# Editing a nanobody against a DUF5615 protein

The target is a bacterial DUF5615 domain-containing protein.

Target sequence: MKLLLDENLSDRIVSRIIDLYPDSKHVKTLGLINTDDTVIWNYAKTHGFIIVSKDSDFHQRSLLYGHPPKFIYLRVGNCPTSLIIQTLRDNRDTITQFEGRHTESLLILTSGKAAAQG

Starting nanobody, numbered sequentially rather than by an antibody scheme: QVQLVETGGGLVQPGGSLRLSCTASGFTSNDYASNWVRQAPGKGLEWLSGITWNGGNTYYADSVKGRFTISRDNAKNTLYLQMNSLQPDDTAVYFCAKSREVRSGNVIIYGPGIWGQGTQVTVSS

The predicted pose of the binder on its target:
Amino acid sequence: MKLLLDENLSDRIVSRIIDLYPDSKHVKTLGLINTDDTVIWNYAKTHGFIIVSKDSDFHQRSLLYGHPPKFIYLRVGNCPTSLIIQTLRDNRDTITQFEGRHTESLLILTSGKAAAQG
Amino acid sequence: QVQLVETGGGLVQPGGSLRLSCTASGFTSNDYASNWVRQAPGKGLEWLSGITWNGGNTYYADSVKGRFTISRDNAKNTLYLQMNSLQPDDTAVYFCAKSREVRSGNVIIYGPGIWGQGTQVTVSS
């Protein structure tokens, strides 16, 4: 399965997860920085990516349109990139199951502390 | 076998109020988040508001925040949208949608939406 990381995430993440998520990309590598979210959504749909982002716009799109593409919404608050990497690595089995189930279109990952702020 | 039926649409004057209802039937569990979505004439779908399966969190689009309130009554299997300060730009077909919500620790998963047929709201003098 391949992830498309949005520009609100560090592009350094890809090299730290590529062993678990081969063919994953960051929007910067695709020349899609500062690009309308509609373009990124349609790119992911066409090329079989799961979008990963902290952006609520993709959350709304997932609610409206379902999948494809599937969306992983990171509700982790203001946290270091290392925590985002660890979150994606720790949830590899969950994300694999999510990718395989046609009845699932949106996966939200929280940290234990982020849930307390609502 | 599952159905969502929206009611409460109609004609209302600018500045007026209206309450929409969405009655669910055929659902075998209560693990669904609920949403309101609208489609204005000649436009695409616009997400308006959502509520979690247990009612613990509500969410609103900026365009309706402060004017619309989502709520529900589990005993009646009914979702509500209270719409205040209505303006002509709120004219649309309004849909309710439900998505299965699964929670486990720090993970929340939603399925694709199950949609009602919609109810027309017209805001006009």

All structures and outcomes here come from computing and comparing predicted complexes, not from measurement.

The first trial is W53A, in the binder's CDR2, and its predicted binding outlook is positive. Neither tryptophan nor alanine keeps a steady contact with the target, so the contacts don't explain the gain. The edited sequence becomes the working design.

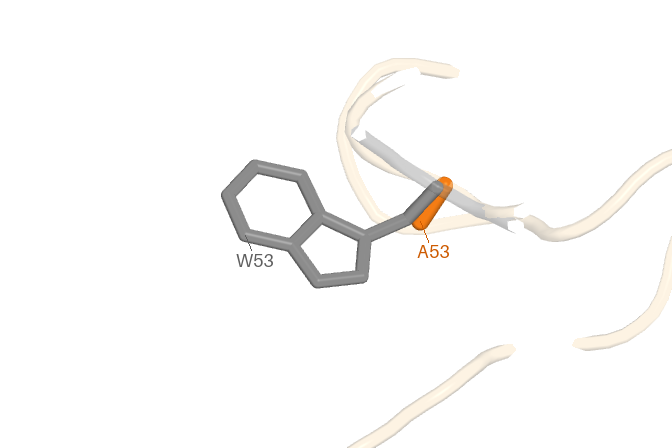
W53A, with the old side chain gray and the new one orange; target residues, blue in the close-ups, are too distant to appear here. Each close-up shows one of several predicted models, with close polar atoms joined by dashes; the description keeps to bonds found in a majority of the models.

N57D/S99H/Y110L/P112S is predicted to be an improvement, and all four edits are kept. Position 57, in CDR2, has no stable partner before or after. In CDR3, H99 reaches target L63 as serine did not, resting against it and hydrogen-bonding to its backbone. L110 keeps tyrosine's backbone pairing with target strand residues S105 and L106 and its packing against L106, but gives up an additional bond to S105 and contact with target I108. Where proline only leaned on target T103, S112 bonds to it backbone to backbone and also bonds to target S105. Binder V107 loses target T94. Serine's backbone NH and hydroxyl, both absent from proline, plausibly help, but no edit can be credited alone.

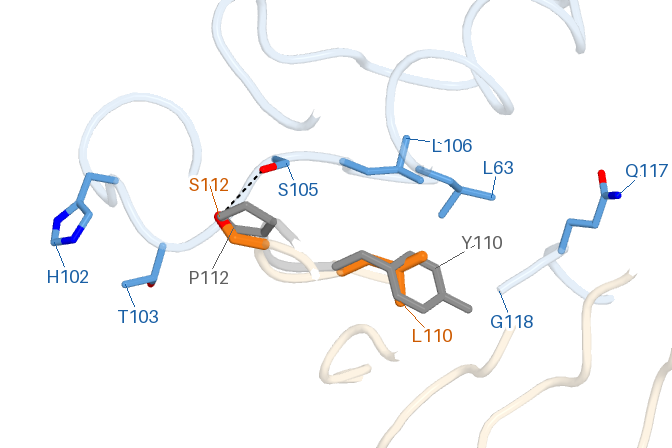
Y110L and P112S, with target residues including L63, T103, S105 and L106.

The computed effect of V102T on binding, judged against the working design, is neutral. This CDR3 position doesn't engage the target with either of these similarly shaped side chains. Valine stays.

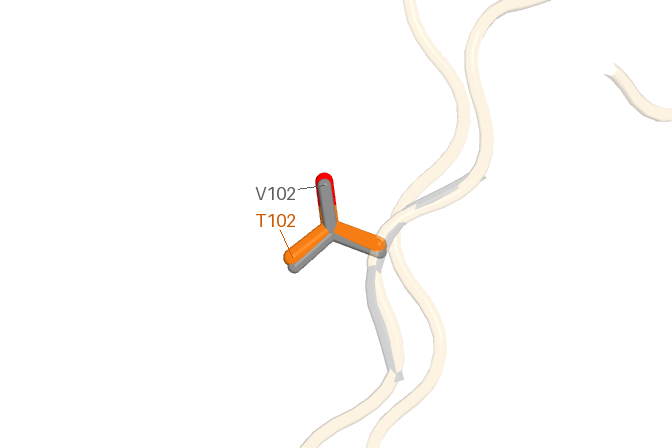
V102T, with no target residue near enough to draw.

If L110K is made in CDR3, binding is expected to be poorer. Lysine preserves the backbone bonds to target S105 and L106 and still lies against L106, while binder V107 loses contact with target L107. A likely cost is placing a charge beside a nonpolar target leucine. The edit is dropped.

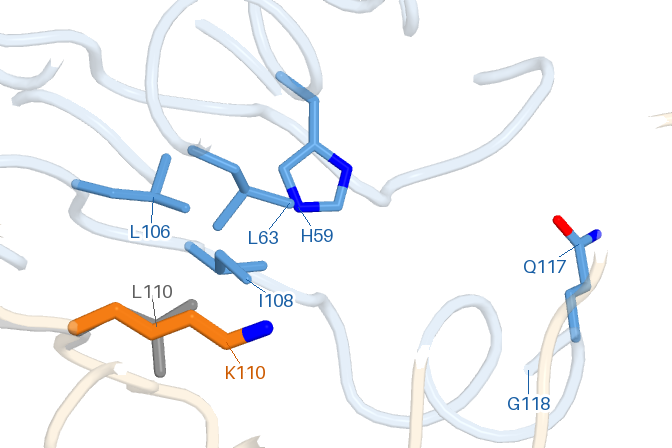
L110K among target residues including L63, L106 and I108.

With Y59G in CDR2, the complex is predicted to form about as readily. Tyrosine hydrogen-bonds to the backbone of target A116 and rests on target Q117, and glycine does neither. These contacts with the target's tail seem to contribute little. The working design keeps Y59.

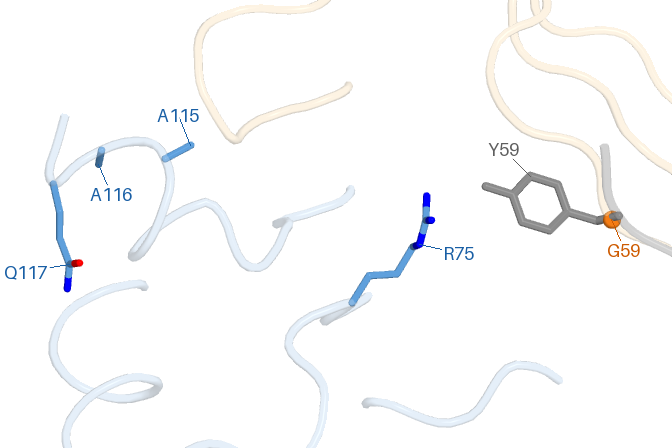
Y59G beside target R75, A115, A116 and Q117.

For L110Q, the predicted binding outlook is negative. Glutamine holds the same strand contacts as leucine, and elsewhere binder Y59 gains a hydrogen bond to target R75 and binder V107 meets target L109. Those additions apparently don't offset a polar amide next to target L106, and leucine is retained.

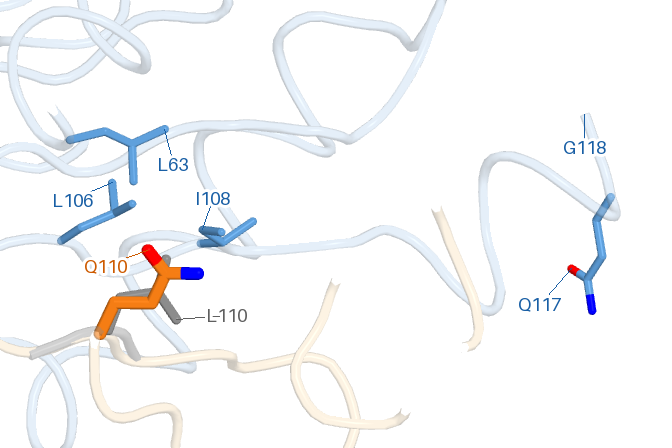
L110Q with target L63, L106, I108, Q117 and G118.

L110T is predicted to be a large setback and is discarded. The contacts with target S105 and L106 persist, and binder W47 adds packing against target L64, so no lost contact accounts for the drop. Threonine is shorter, more polar and branched closer to the backbone, and may cover the nonpolar surface less well than leucine.

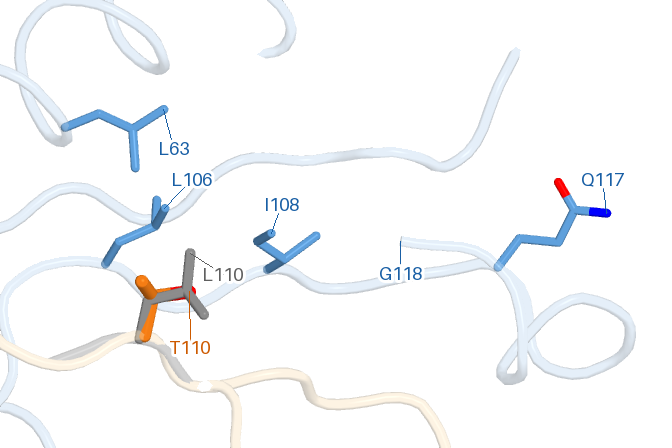
L110T near target L63, L106, I108, Q117 and G118.

The modelled effect of V107M/L110N, both in CDR3, is a large reduction in binding. Methionine extends valine's contact with target L107 to target T94 and L109, asparagine keeps the strand contacts, and binder Y59 bonds to target R75. Earlier results make the short, polar asparagine the natural suspect, though this trial doesn't separate the edits. Neither is kept.

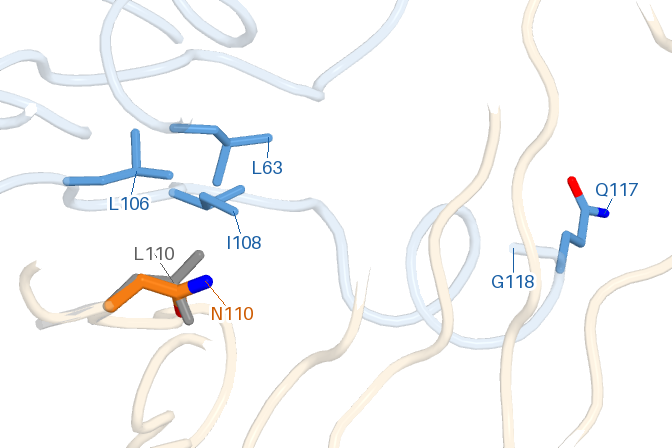
L110N surrounded by target L63, L106, I108, Q117 and G118.

If N35V is made in CDR1, predicted binding is weaker. Asparagine and valine both only graze L63 on a target helix, which leaves the loss unexplained by the contacts. N35 stays.

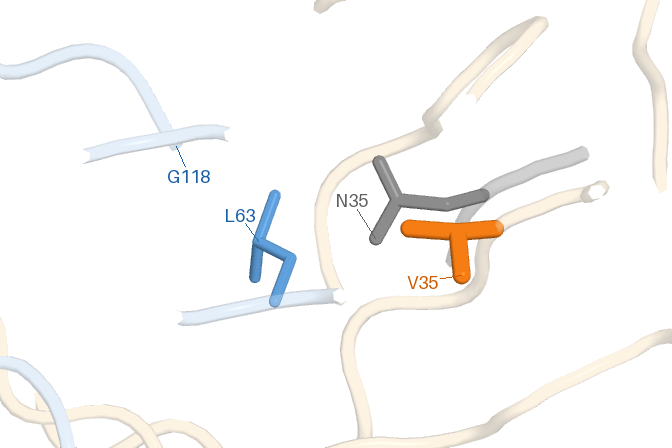
N35V with target L63 and G118.

When the binder takes on S112T/G113A in CDR3, the complex is expected to form more readily. T112 keeps the backbone bond to target loop residue T103 and trades serine's hydrogen bond to target S105 for packing against T103. Position 113 has no lasting target contact either way. Binder W47 picks up target L64, while binder H99 loses its bond to target L63. Threonine's extra methyl may improve the fit, or alanine may stiffen the loop. Both edits join the working design.

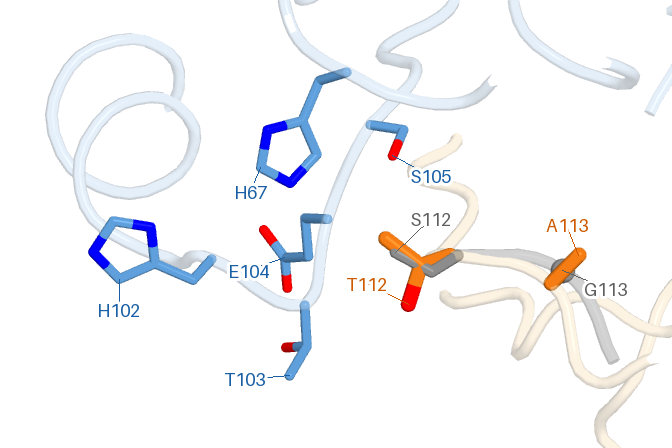
S112T and G113A beside target H67, H102, T103, E104 and S105.

Y59M/T112E has a neutral predicted outlook for binding. Methionine exchanges tyrosine's contacts with target Q117 and G118 for target H59. Glutamate keeps the backbone bond to target T103 without threonine's packing, and binder W47 gains target L63. Either both positions are tolerant or the effects cancel. The working design is unchanged.

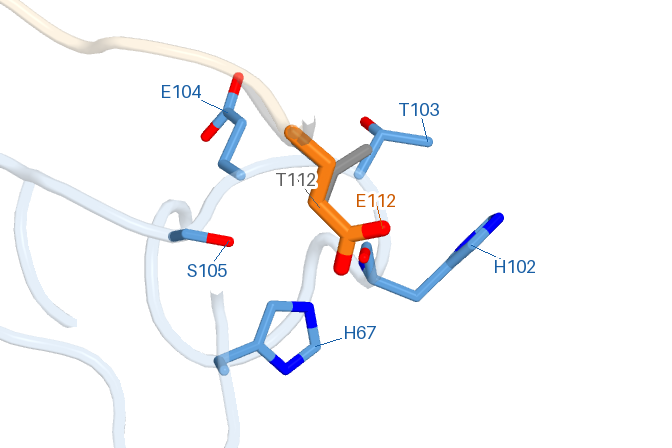
T112E with target H67, H102, T103, E104 and S105.

L110H is computed to be a major setback. Histidine retains the backbone pairing and the contact with target L106, so the cause may be how its rigid, polar ring sits against a nonpolar surface. L110 remains.

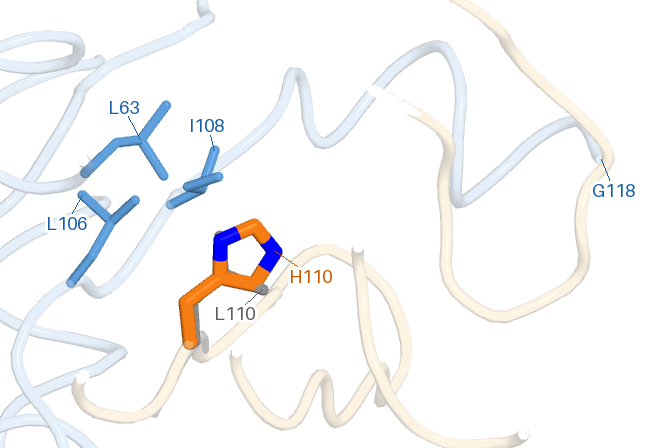
L110H among target L63, L106, I108 and G118.

The predicted effect of E101R/I109Q/L110Q/T112I, all in CDR3, is a steep reduction in binding. Where glutamate had no steady partner, R101 brings a positive charge near target R75, which probably repels it. Q109 still touches target E104 but loses isoleucine's nonpolar contact with target L107. Q110 and I112 preserve their predecessors' contacts, and binder N35 settles against target L63. L110Q was already unfavorable alone, but each edit's share here is unknown. None is carried forward.

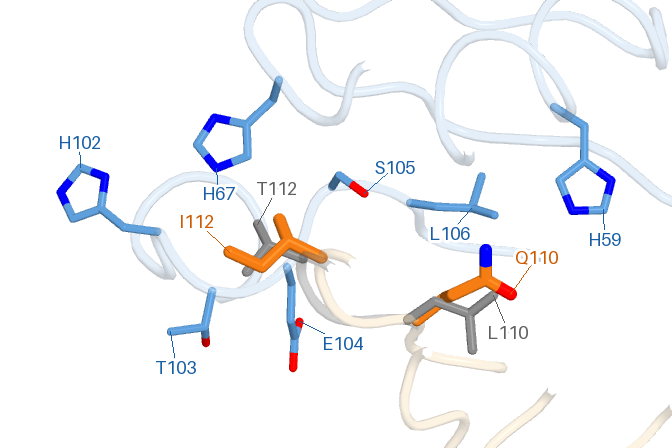
L110Q and T112I, with target residues including T103, E104, S105 and L106.

If Y59A/I108P/I109L/T112M is made, binding is expected to be far poorer. The variant cannot be placed reliably on the target, so its contacts are unknown. Beforehand, binder Y59 touched the target's tail, I109 lay against target E104 and L107, and T112 held target T103. Binder I108 paired backbones with target I108 and packed against it and target A116. Proline lacks a backbone NH and could break that pairing, although the other edits may contribute. The set is dropped.

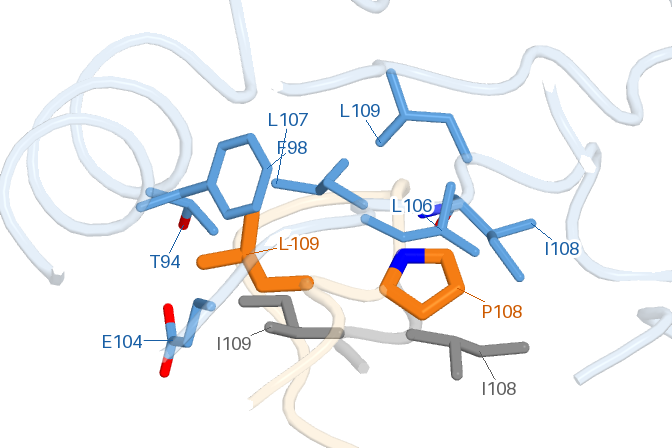
I108P and I109L laid onto the earlier design's pose, with target residues including E104, L107 and I108.

With I108T alone, the complex is predicted to form about as readily as before. Threonine keeps the backbone bond and packing with target I108, losing only target A116. Like isoleucine, it branches near the backbone and suits a strand, which may be what this CDR3 position needs. Isoleucine stays.

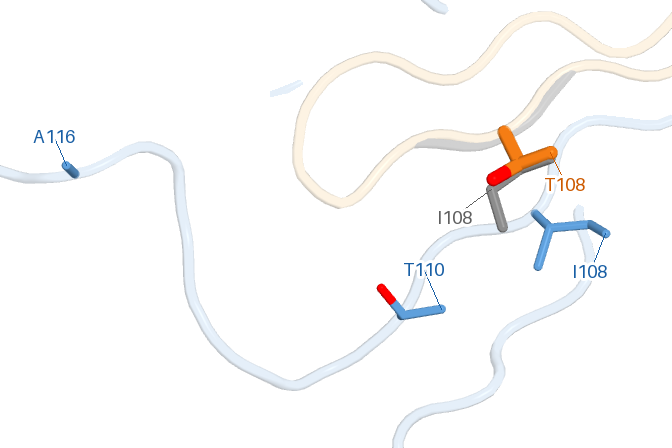
Binder edit I108T beside target I108, T110 and A116.

The computed binding outlook for N106G, in CDR3, is neutral. Glycine loses asparagine's side-chain hydrogen bond to target T110 but keeps the bonds made through its own backbone, suggesting that the side chain is dispensable. The edit is not adopted.

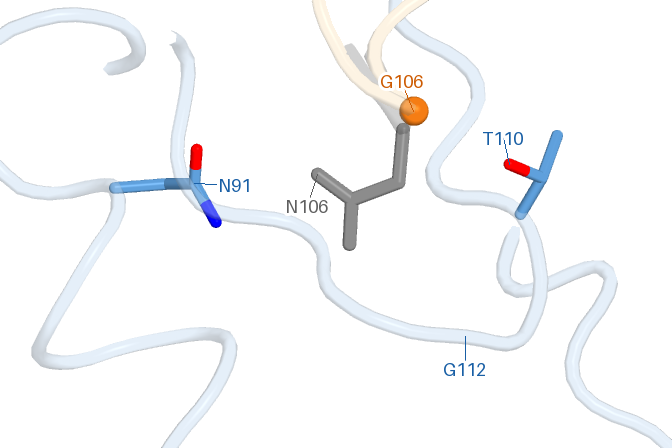
N106G with target N91, T110 and G112.

The best design overall carries W53A/N57D/S99H/Y110L/P112T/G113A. It is predicted to bind far better than the starting nanobody, and its interface is modelled with confidence.

Final sequence: QVQLVETGGGLVQPGGSLRLSCTASGFTSNDYASNWVRQAPGKGLEWLSGITANGGDTYYADSVKGRFTISRDNAKNTLYLQMNSLQPDDTAVYFCAKHREVRSGNVIILGTAIWGQGTQVTVSS

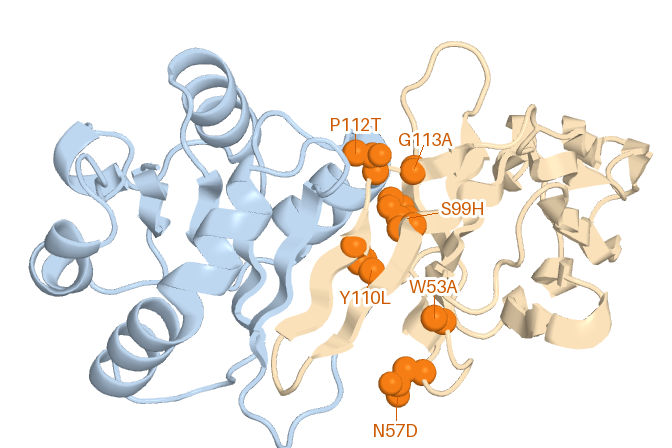
The final complex, with the target pale blue, the binder pale orange and the side chains that differ from the start as orange spheres.

Against this target, the predictions favor a CDR3 that runs alongside the target's strand, with binder positions 106, 108, 110 and 112 making backbone bonds along target T103 to T110. Position 110 is demanding: leucine is preferred against target L106, even though the polar replacements keep the same contacts. Position 108 accepts isoleucine or threonine, position 106 manages without a side chain, and T112 with A113 is favored over serine with glycine.

Nonpolar packing surrounds this pairing. Binder V107 and I109 cover target L107, while H99 meets target L63. Framework residues V37, L45, W47 and W115 gather around target L64, though no trial tests them. The predictions also favor alanine over tryptophan at binder position 53 and asparagine over valine at 35, and are largely indifferent to the changes tried on their own at 59 and 102.

They argue most clearly against charged or polar replacements for binder L110. More tentatively, since the evidence comes from combined edits, they suggest avoiding proline at 108, a polar residue at 109 and a positive charge near target R75.